# Antibody designs against molybdopterin converting factor subunit 1

The target is an archaeal molybdopterin converting factor subunit 1, a small sulfur carrier in molybdenum cofactor synthesis. The binder is an antibody Fv.

Target sequence: MLLKVKYFARFRELAGKGEEDFEVGDGINVLDLKKMILNDHPLLLSYESSMIVARNDNFARDEEYLRAGDEIDFFPPVSGG

Starting heavy and light chains: VH: QVQLVQSGAEVKKPGSSVKVSCKASGGTDRSYLLSWVRQAPGQGLEWMGWILTYQGTTNYAQKFQGRVIITADESSNTAYMELNSLKSEDTAVYYCAKLKPVRSPDGDYIFALIFDIWGQGTMVTVSS VL: DIVLTQTPLSLPVSLGDQASISCRSSQSLLDSDGNTVLHWYLQKPGQSPKLLIYKVSNRDSGVPDRFSGSGSGTDFTLKISRVEAEDLGVYFCSQSEYFEGTTFGAGTKLELK

Predicted structure:
Amino acid sequence: MLLKVKYFARFRELAGKGEEDFEVGDGINVLDLKKMILNDHPLLLSYESSMIVARNDNFARDEEYLRAGDEIDFFPPVSGG
Amino acid sequence: QVQLVQSGAEVKKPGSSVKVSCKASGGTDRSYLLSWVRQAPGQGLEWMGWILTYQGTTNYAQKFQGRVIITADESSNTAYMELNSLKSEDTAVYYCAKLKPVRSPDGDYIFALIFDIWGQGTMVTVSS
Amino acid sequence: DIVLTQTPLSLPVSLGDQASISCRSSQSLLDSDGNTVLHWYLQKPGQSPKLLIYKVSNRDSGVPDRFSGSGSGTDFTLKISRVEAEDLGVYFCSQSEYFEGTTFGAGTKLELK
């Protein structure tokens, strides 16, 4: 399934891009995607437990399963500091 | 959709604490970004802090850092705001409000947070 | 810290008038992702605030087209082309950059002459 992933605020700098497409297998959840993202963007690693995730227009918890065409947005909890 | 119902009005003495509750009901969201905003009589709105309920992550306005504690009980879908060391200046209506992410209507990746649902408000009066 | 300054603080009108409310920010509201994060809320007497306009000029669902928002950088305006009785109340501008917190202007009370 195809997902759109976006990085906001400081995460744009740390990922080196604002967005990218992700092709993934079925049956993955937000936690699985986080691990893939951290593998591709190791500068985000310290934010794994504190990053804020939106799935489409709602905040998402780690257990939520992803669906084709989802947009997954990644935010730092606070950009100052 | 989602409704936010707050606890009833309270009268407190200076130096005491107040704990206001905000119960979310209805709707399908499992995670809420909830803010507490207060309004003193005849005055404007003042943001106090927010909580992401399933994570327990908080951010407090600098003015309230050290005096405010925002918590959430996921099992009851209830958030709490505790304000300590009350002064007469803390007399206000206290609102909980849900923050929602939005985009521009044209589908641009522009992302903003707005307060889409507000509780009814809780009057807290601090007087000797 | 960002300061939002609203003018006027009180705006007396007759029904049918055009009304204009200003919000000025102490610094640019253009965030690092290119968004201008300025919003408008209306608080009617005895009610909680309600969203009116988000991101400068986008009307929330159900908001009549007589409301329009404009501006950029530090200067923003809310206009009402023909004031109706249901429009009376206090208008607040606000800003928030994602999860950094929220600032409100002091409010503009729209009231009958």
């Amino acid at each position: 399934m195809l997902l759109k992933v976006k990085y906001f605020a400081r995460f744009r700098e740390l990922a080196g891009k604002g967005e990218e497409d992700f092709e993934v297998g079925d049956g993955i959840n937000v936690l699985d995607l986080k691990k893939m993202i951290l593998n591709d963007h190791p500068l985000l690693l310290s934010y794994e437990s504190s990053m804020i995730v939106a799935r489409n227009d709602n905040f998402a918890r780690d257990e939520e399963y992803l669906r084709a065409g989802d947009e997954i947005d990644f935010f730092p909890p606070v950009s100052g500091g | 959709q989602v409704q936010l119902v707050q606890s009833g009005a309270e009268v407190k003495k200076p130096g005491s604490s107040v704990k206001v509750s905000c119960k979310a009901s209805g709707g399908t969201d499992r995670s809420y970004l909830l803010s507490w905003v207060r309004q003193a009589p005849g005055q404007g709105l003042e943001w106090m802090g927010w909580i992401l309920t399933y994570q327990g992550t908080t951010n407090y306005a600098q003015k309230f850092q050290g005096r405010v504690i925002i918590t959430a009980d996921e099992s009851s879908n209830t958030a709490y705001m505790e304000l300590n060391s009350l002064k007469s200046e803390d007399t206000a209506v206290y609102y909980c409000a849900k923050l929602k992410p939005v985009r521009s209507p044209d589908g641009d990746y522009i992302f903003a947070l707005i307060f889409d649902i507000w509780g009814q408000g809780t009057m807290v009066t601090v007087s000797s | 810290d960002i300061v939002l300054t609203q003018t006027p603080l009180s705006l007396p009108v007759s029904l049918g008038d055009q009304a204009s409310i200003s919000c000025r920010s102490s610094q640019s509201l253009l965030d690092s992702d290119g968004n201008t994060v300025l919003h408008w809320y209306l608080q009617k007497p005895g009610q909680s605030p309600k969203l009116l306009i988000y991101k400068v000029s986008n009307r929330d669902s159900g908001v009549p087209d007589r409301f329009s928002g404009s501006g950029s950088g530090t200067d923003f305006t809310l206009k009402i082309s023909r004031v109706e009785a249901e429009d009376l109340g206090v208008y607040f501008c606000s800003q928030s950059e994602y999860f950094e917190g929220t600032t409100f202007g002091a409010g503009t009370k729209l009231e009958l002459k």

The target site spans strands and loops bearing hydrophobic Phe8, Ile52, Phe59 and Phe75, acidic Asp57, Glu71 and Asp73, and basic Lys6 and Arg61, with Arg12 on a helix. Antibody residues are labelled heavy or light and numbered sequentially along each chain; all others belong to the target. Every structure and outcome here is computed rather than measured. Each design modifies the running best and is compared with it.

## Heavy p.Asp29Phe + light p.Tyr98Gly

Computed binding goes down, so the starting design stays. Light Tyr98 in CDR-L3 lies against target Phe8 and Phe75, and glycine gives up that aromatic packing. In CDR-H1, heavy Phe29 loses the aspartate's contact with Asn58. Either loss could matter.

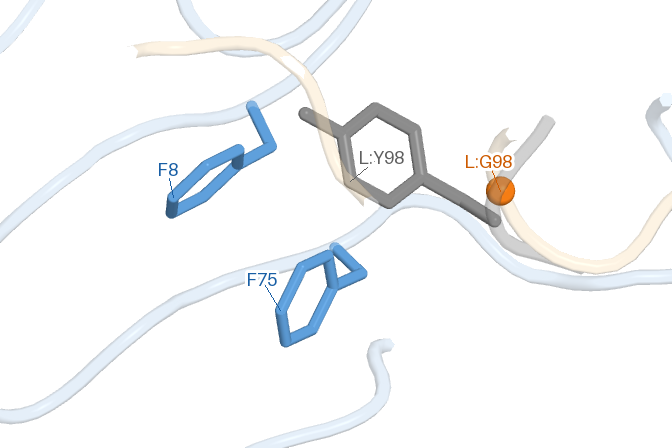
Light p.Tyr98Gly near Phe8 and Phe75, with the old side chain gray, the new one orange and target residues blue. In every panel, a dashed line is a polar contact in that particular model; some don't hold up in repeat predictions, and the text doesn't count them.

## Heavy p.Tyr54Phe

This CDR-H2 change is predicted to be neutral and is not kept. The ring still rests on target Arg61 and now also meets Ala60, suggesting that the hydroxyl is dispensable.

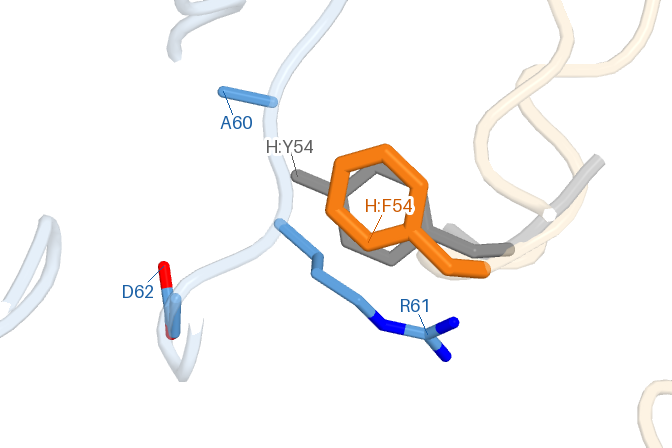
Heavy p.Tyr54Phe beside target Ala60, Arg61 and Asp62.

## Heavy p.Ser31Asn + heavy p.Tyr54Phe

The pair is predicted to be beneficial and becomes the running best. In CDR-H1, heavy Asn31 keeps serine's contact with target Phe59, and its longer amide adds hydrogen bonds to the Phe59 backbone and Arg61. Heavy Phe54 covers Phe59, Ala60 and Arg61. Since that change is neutral alone, the asparagine probably supplies the gain, perhaps with the ring's support.

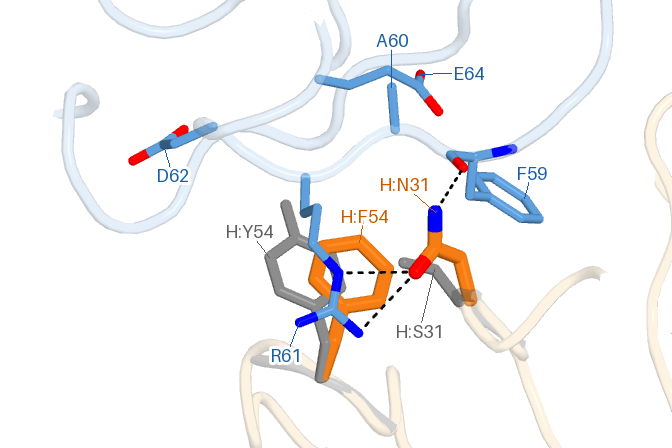
Heavy p.Ser31Asn + heavy p.Tyr54Phe around target Phe59, Ala60 and Arg61.

## Heavy p.Leu33Phe + heavy p.Phe111Glu

Computed binding drops sharply, and the pair is discarded. In the running best, heavy Leu33 touches target Phe59, while heavy Phe111 in CDR-H3 sits against Phe8 and Phe75. The new complex cannot be placed reliably, so crowding by the added ring and charge on a hydrophobic patch are only possible causes.

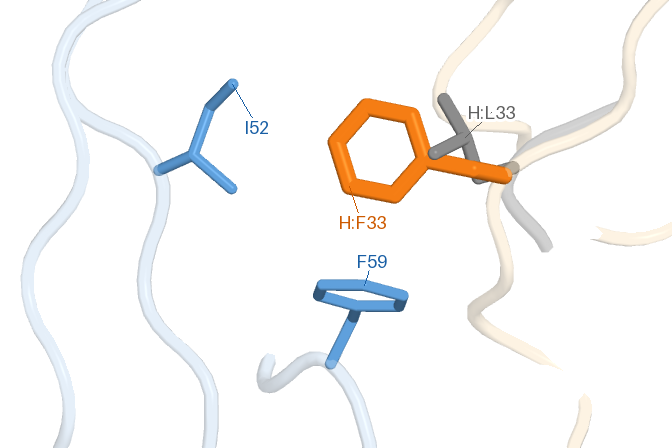
Heavy p.Leu33Phe near target Ile52 and Phe59.

## Heavy p.Asp29Ser + heavy p.Phe54Gln

This design is a much poorer predicted binder and is set aside. Heavy Gln54 keeps Arg61 and hydrogen-bonds to Glu63, but abandons the ring's packing with Phe59 and Ala60. Heavy Asn31 trades both its hydrogen bonds for one to the Ala60 backbone. Heavy position 29 only grazes the target before and after, making the lost ring the likelier cause.

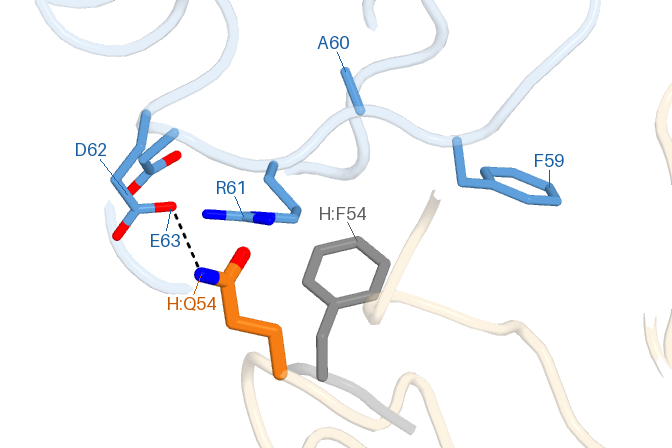
Heavy p.Phe54Gln beside target Phe59, Ala60, Arg61 and Glu63.

## Heavy p.Gln55Asn + light p.Tyr98Val

These changes are expected to hurt badly and are not kept. No dependable binding geometry emerges. Valine probably cannot span target Phe8, Ala9 and Phe75 as light Tyr98 does. Shortening heavy Gln55 in CDR-H2 may also cost its hydrogen bond to the Met51 backbone.

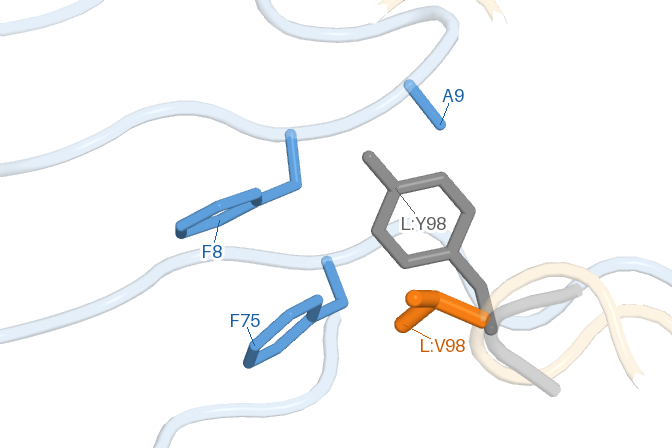
Light p.Tyr98Val near target Phe8, Ala9 and Phe75.

## Heavy p.Pro101Ala + heavy p.Arg103Tyr + heavy p.Phe111Tyr

This CDR-H3 trio is predicted to be strongly deleterious, leaving the running best in place. It removes the charge that pairs heavy Arg103 with target Asp57, Glu71 and Asp73, trims the proline touching Asp57 and Phe59, and adds a hydroxyl to the ring against Phe8 and Phe75. The resulting model is too uncertain to apportion blame.

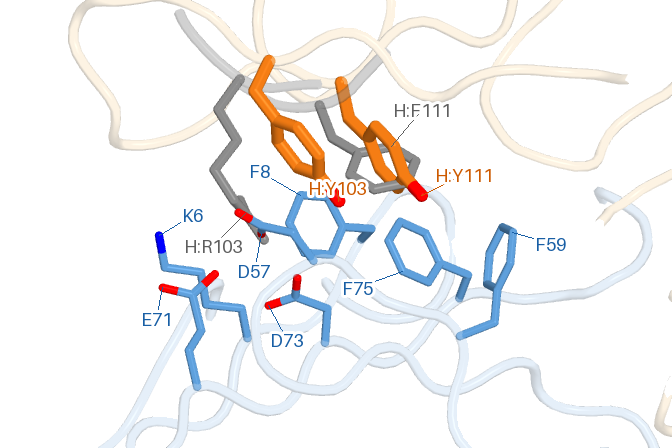
Heavy p.Arg103Tyr + heavy p.Phe111Tyr near target Phe8, Asp57, Glu71, Asp73 and Phe75.

## Heavy p.Tyr109Ser + heavy p.Phe111Trp

Computed binding goes up, and both CDR-H3 changes carry forward. Heavy Trp111 retains target Phe8 and Phe75, extends to Phe59 and hydrogen-bonds to Asp73. Heavy Ser109 touches only Lys6, giving up tyrosine's packing with Phe8, Arg12 and Gly18 and its backbone hydrogen bonds to Tyr7 and Gly18. The larger indole plausibly outweighs those losses, though neither change is tested alone.

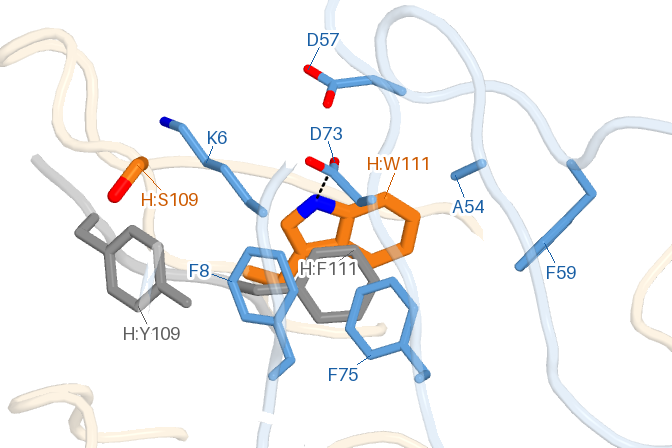
Heavy p.Tyr109Ser + heavy p.Phe111Trp near target Lys6, Phe8, Phe59, Asp73 and Phe75.

## Heavy p.Asn31Ser + heavy p.Phe54Tyr + heavy p.Trp111Phe

Restoring these starting residues gives a poorer predicted binder, which is dropped. Heavy Phe111 reaches neither Phe59 nor Asp73. Heavy Ser31 still bonds to Arg61 but not to the Phe59 backbone, and heavy Tyr54 leaves Phe59 while bonding to the Ala60 backbone. All three loosen their hold on Phe59, a plausible shared explanation.

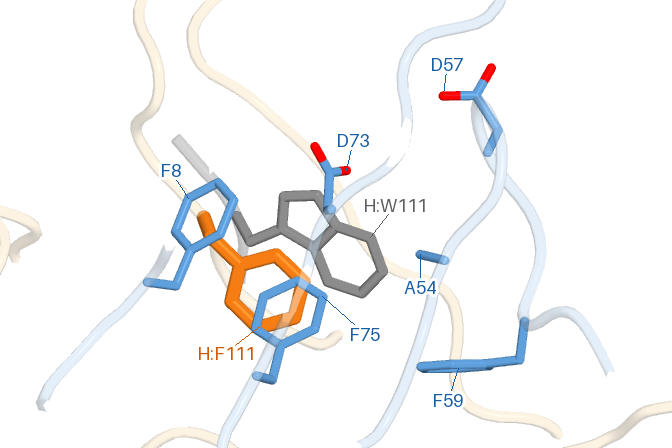
Heavy p.Trp111Phe near target Phe8, Phe59, Asp73 and Phe75.

## Heavy p.Arg103Tyr

Alone, this change is expected to hurt severely and is rejected. The complex has no trustworthy placement. Uncharged tyrosine cannot replace arginine's salt bridges to target Asp57, Glu71 and Asp73, which apparently outweigh any repulsion from nearby Lys6. This change could by itself explain the earlier CDR-H3 trio's result.

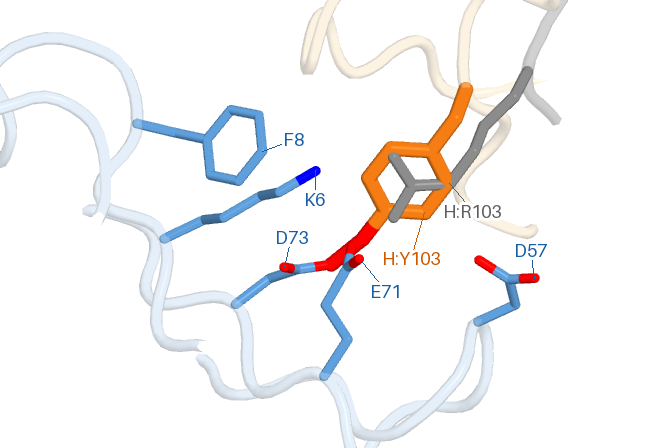
Heavy p.Arg103Tyr near target Lys6, Asp57, Glu71 and Asp73.

## Heavy p.Trp50Ile + heavy p.Trp111Asn + light p.Phe99Glu

Computed binding falls steeply, and none of the three is retained. The antibody shifts on the target. In CDR-L3, light Glu99 exchanges phenylalanine's contacts with Ile52, Phe59 and Phe75 for Ala9, Arg10 and Ser79. Heavy Asn111 merely brushes Phe8, while heavy Ile50 in CDR-H2 meets Val78, which tryptophan only skims. Polar residues seem ill suited to the hydrophobic patch.

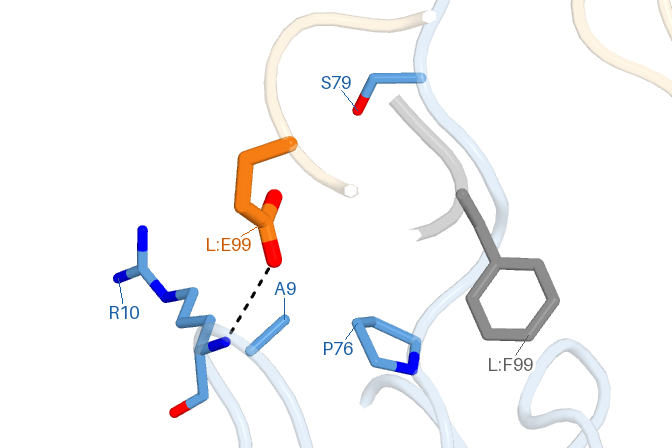
Light p.Phe99Glu near target Ala9, Arg10 and Ser79, with the old binder overlaid on the new pose.

## Heavy p.Leu33Val

Predicted binding is essentially unchanged, so leucine stays. Valine keeps the contact with target Phe59 amid small adjustments in CDR-H2, suggesting that either aliphatic side chain serves.

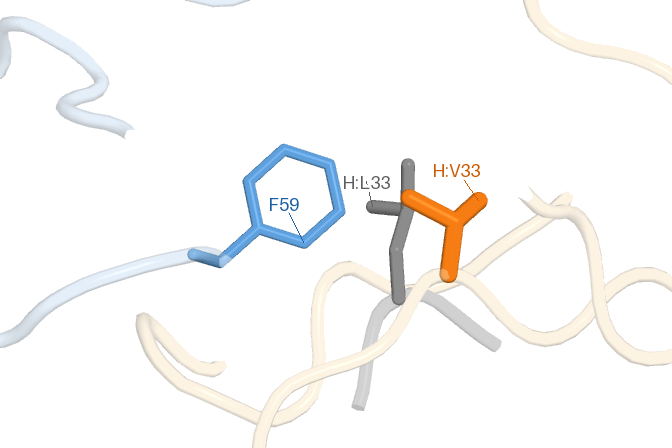
Heavy p.Leu33Val beside target Phe59.

## Heavy p.Pro101Ile

Isoleucine is predicted to be beneficial and joins the running best. It meets the same target residues as proline, Asp57 and Phe59, and heavy Trp111 loses its hydrogen bond to Asp73. These contacts do not explain the gain; a snugger hydrophobic fit or a freer loop backbone might.

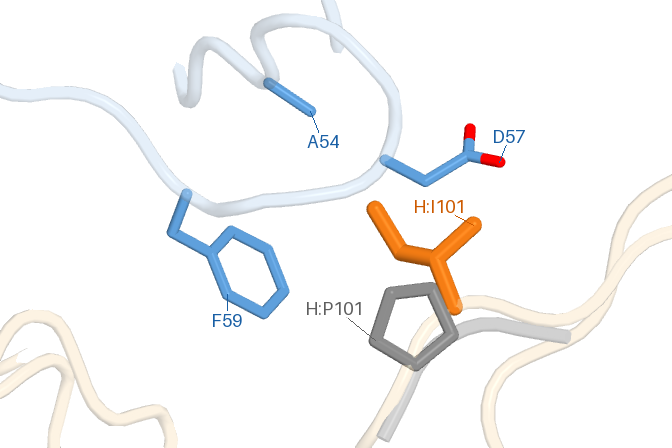
Heavy p.Pro101Ile beside target Ala54, Asp57 and Phe59.

## Heavy p.Trp50Tyr

The smaller ring is expected to hurt and is not adopted. Tryptophan only skims Ile52 and Pro77, and tyrosine only Val78. However, heavy Trp111 loses Phe8 and Phe75, and light Glu100 loses Val78, so heavy Trp50 may act indirectly by positioning the neighbouring loops.

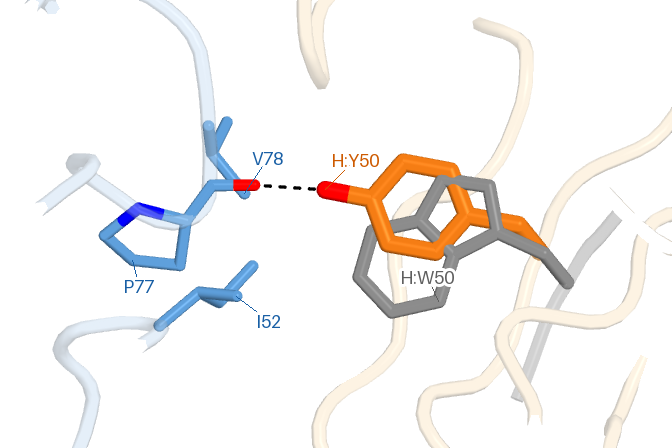
Heavy p.Trp50Tyr near target Ile52, Pro77 and Val78.

## Heavy p.Asn31Ser + heavy p.Phe54Tyr + heavy p.Ile101Pro

These reversions make a far poorer predicted binder and are discarded. Heavy Ser31 lacks both of asparagine's hydrogen bonds. Heavy Tyr54 bonds to the Ala60 backbone but no longer covers Phe59. Heavy Pro101 keeps isoleucine's partners, Asp57 and Phe59. The drop is consistent with undoing two earlier gains at once.

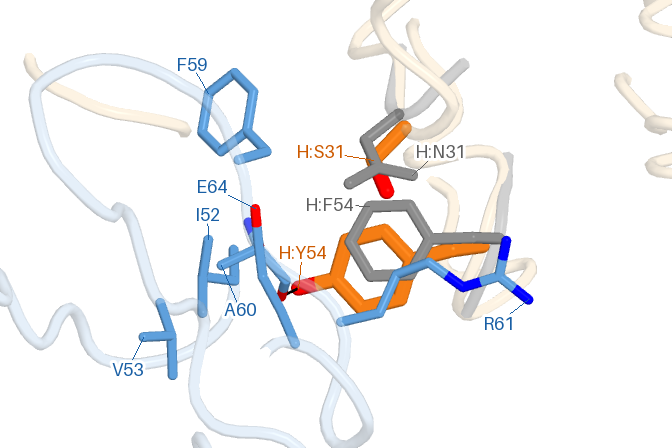
Heavy p.Asn31Ser + heavy p.Phe54Tyr around target Phe59, Ala60 and Arg61.

## Light p.Phe99His + light p.Glu100Asp

This CDR-L3 pair is predicted to be highly deleterious, and the running best stands. As the antibody shifts, the more polar light His99 leaves Ile52, Phe59 and Phe75 and just grazes Arg10. The shorter light Asp100 loses glutamate's packing with Val78 and hydrogen bonds to Ser79. Light Tyr98 also parts from Phe8 and Phe75, suggesting that the loop's contacts depend on each other.

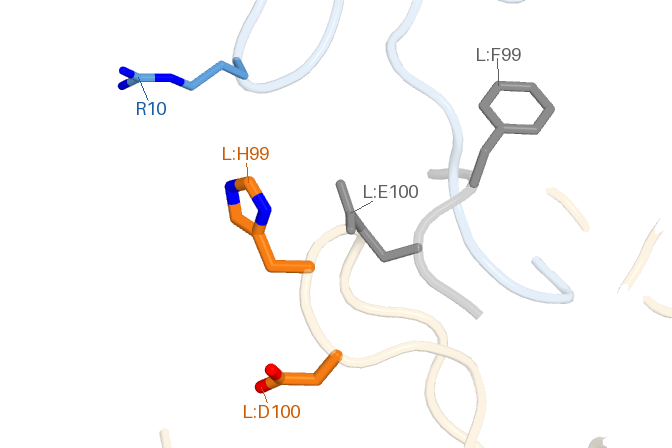
Light p.Phe99His + light p.Glu100Asp near target Arg10, with the old binder overlaid on the new pose.

## Heavy p.Gln55Asn + heavy p.Thr57Gln + heavy p.Leu99Gln

Computed binding rises, and all three carry forward. In CDR-H2, heavy Gln57 reaches the target where threonine does not, touching Ser50 and hydrogen-bonding to its backbone. Heavy Asn55 gives up faint contacts with Ser49, Ser50 and Met51, and heavy Gln99 in CDR-H3 brushes Phe59 as leucine does. The Ser50 bond is the likeliest contributor, though it is not isolated. Tolerance of heavy Asn55 here points to light Val98 as the earlier liability.

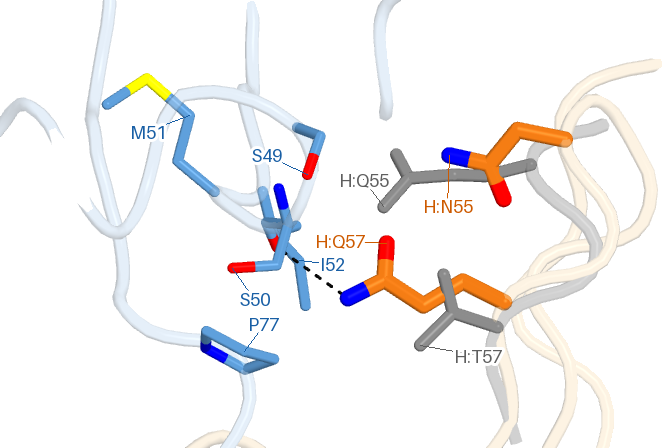
Heavy p.Gln55Asn + heavy p.Thr57Gln near target Ser49, Ser50 and Met51.

## The resulting antibody

That design is the overall best, a far better predicted binder than the start, with a confidently modelled interface. Its heavy chain carries p.Ser31Asn + p.Tyr54Phe + p.Gln55Asn + p.Thr57Gln + p.Leu99Gln + p.Pro101Ile + p.Tyr109Ser + p.Phe111Trp, and its light chain is unchanged.

Final sequences: VH: QVQLVQSGAEVKKPGSSVKVSCKASGGTDRNYLLSWVRQAPGQGLEWMGWILTFNGQTNYAQKFQGRVIITADESSNTAYMELNSLKSEDTAVYYCAKQKIVRSPDGDSIWALIFDIWGQGTMVTVSS VL: DIVLTQTPLSLPVSLGDQASISCRSSQSLLDSDGNTVLHWYLQKPGQSPKLLIYKVSNRDSGVPDRFSGSGSGTDFTLKISRVEAEDLGVYFCSQSEYFEGTTFGAGTKLELK

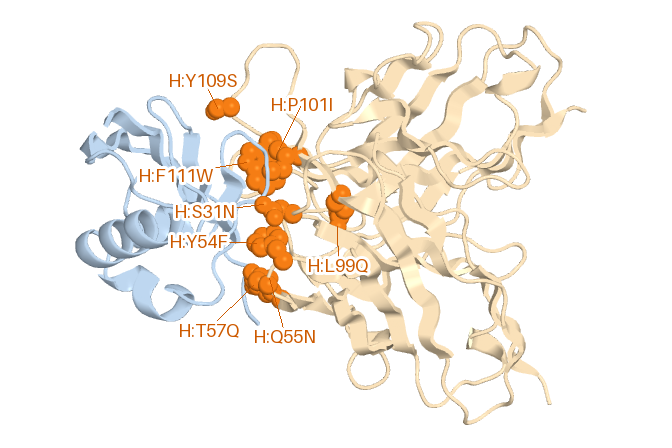
The final complex, with the target pale blue, the binder pale orange and side chains that differ from the start as orange spheres.

## What this target wants

The predictions favor aromatic cover for target Phe8, Ile52, Phe59 and Phe75, supplied by heavy Trp111, light Tyr98 and light Phe99. Around Phe59 they favor isoleucine at heavy 101, leucine or valine at heavy 33, and a ring at heavy 54 beside the hydrogen-bonding heavy Asn31. The clearest single requirement is heavy Arg103, whose positive charge meets Asp57, Glu71 and Asp73.

At the rim, the best model uses long polar side chains: heavy Gln57 for Ser50 and light Glu100 for Ser79. It also pairs light Asp33 with Arg12 and heavy Glu74 with Arg61, though neither is tested.

The predictions argue against neutralizing heavy Arg103 or shrinking heavy Trp50, despite its modest direct contact. They also disfavor small, polar or charged replacements for the rings at heavy 54, heavy 111, light 98 and light 99, although that evidence comes from combined changes.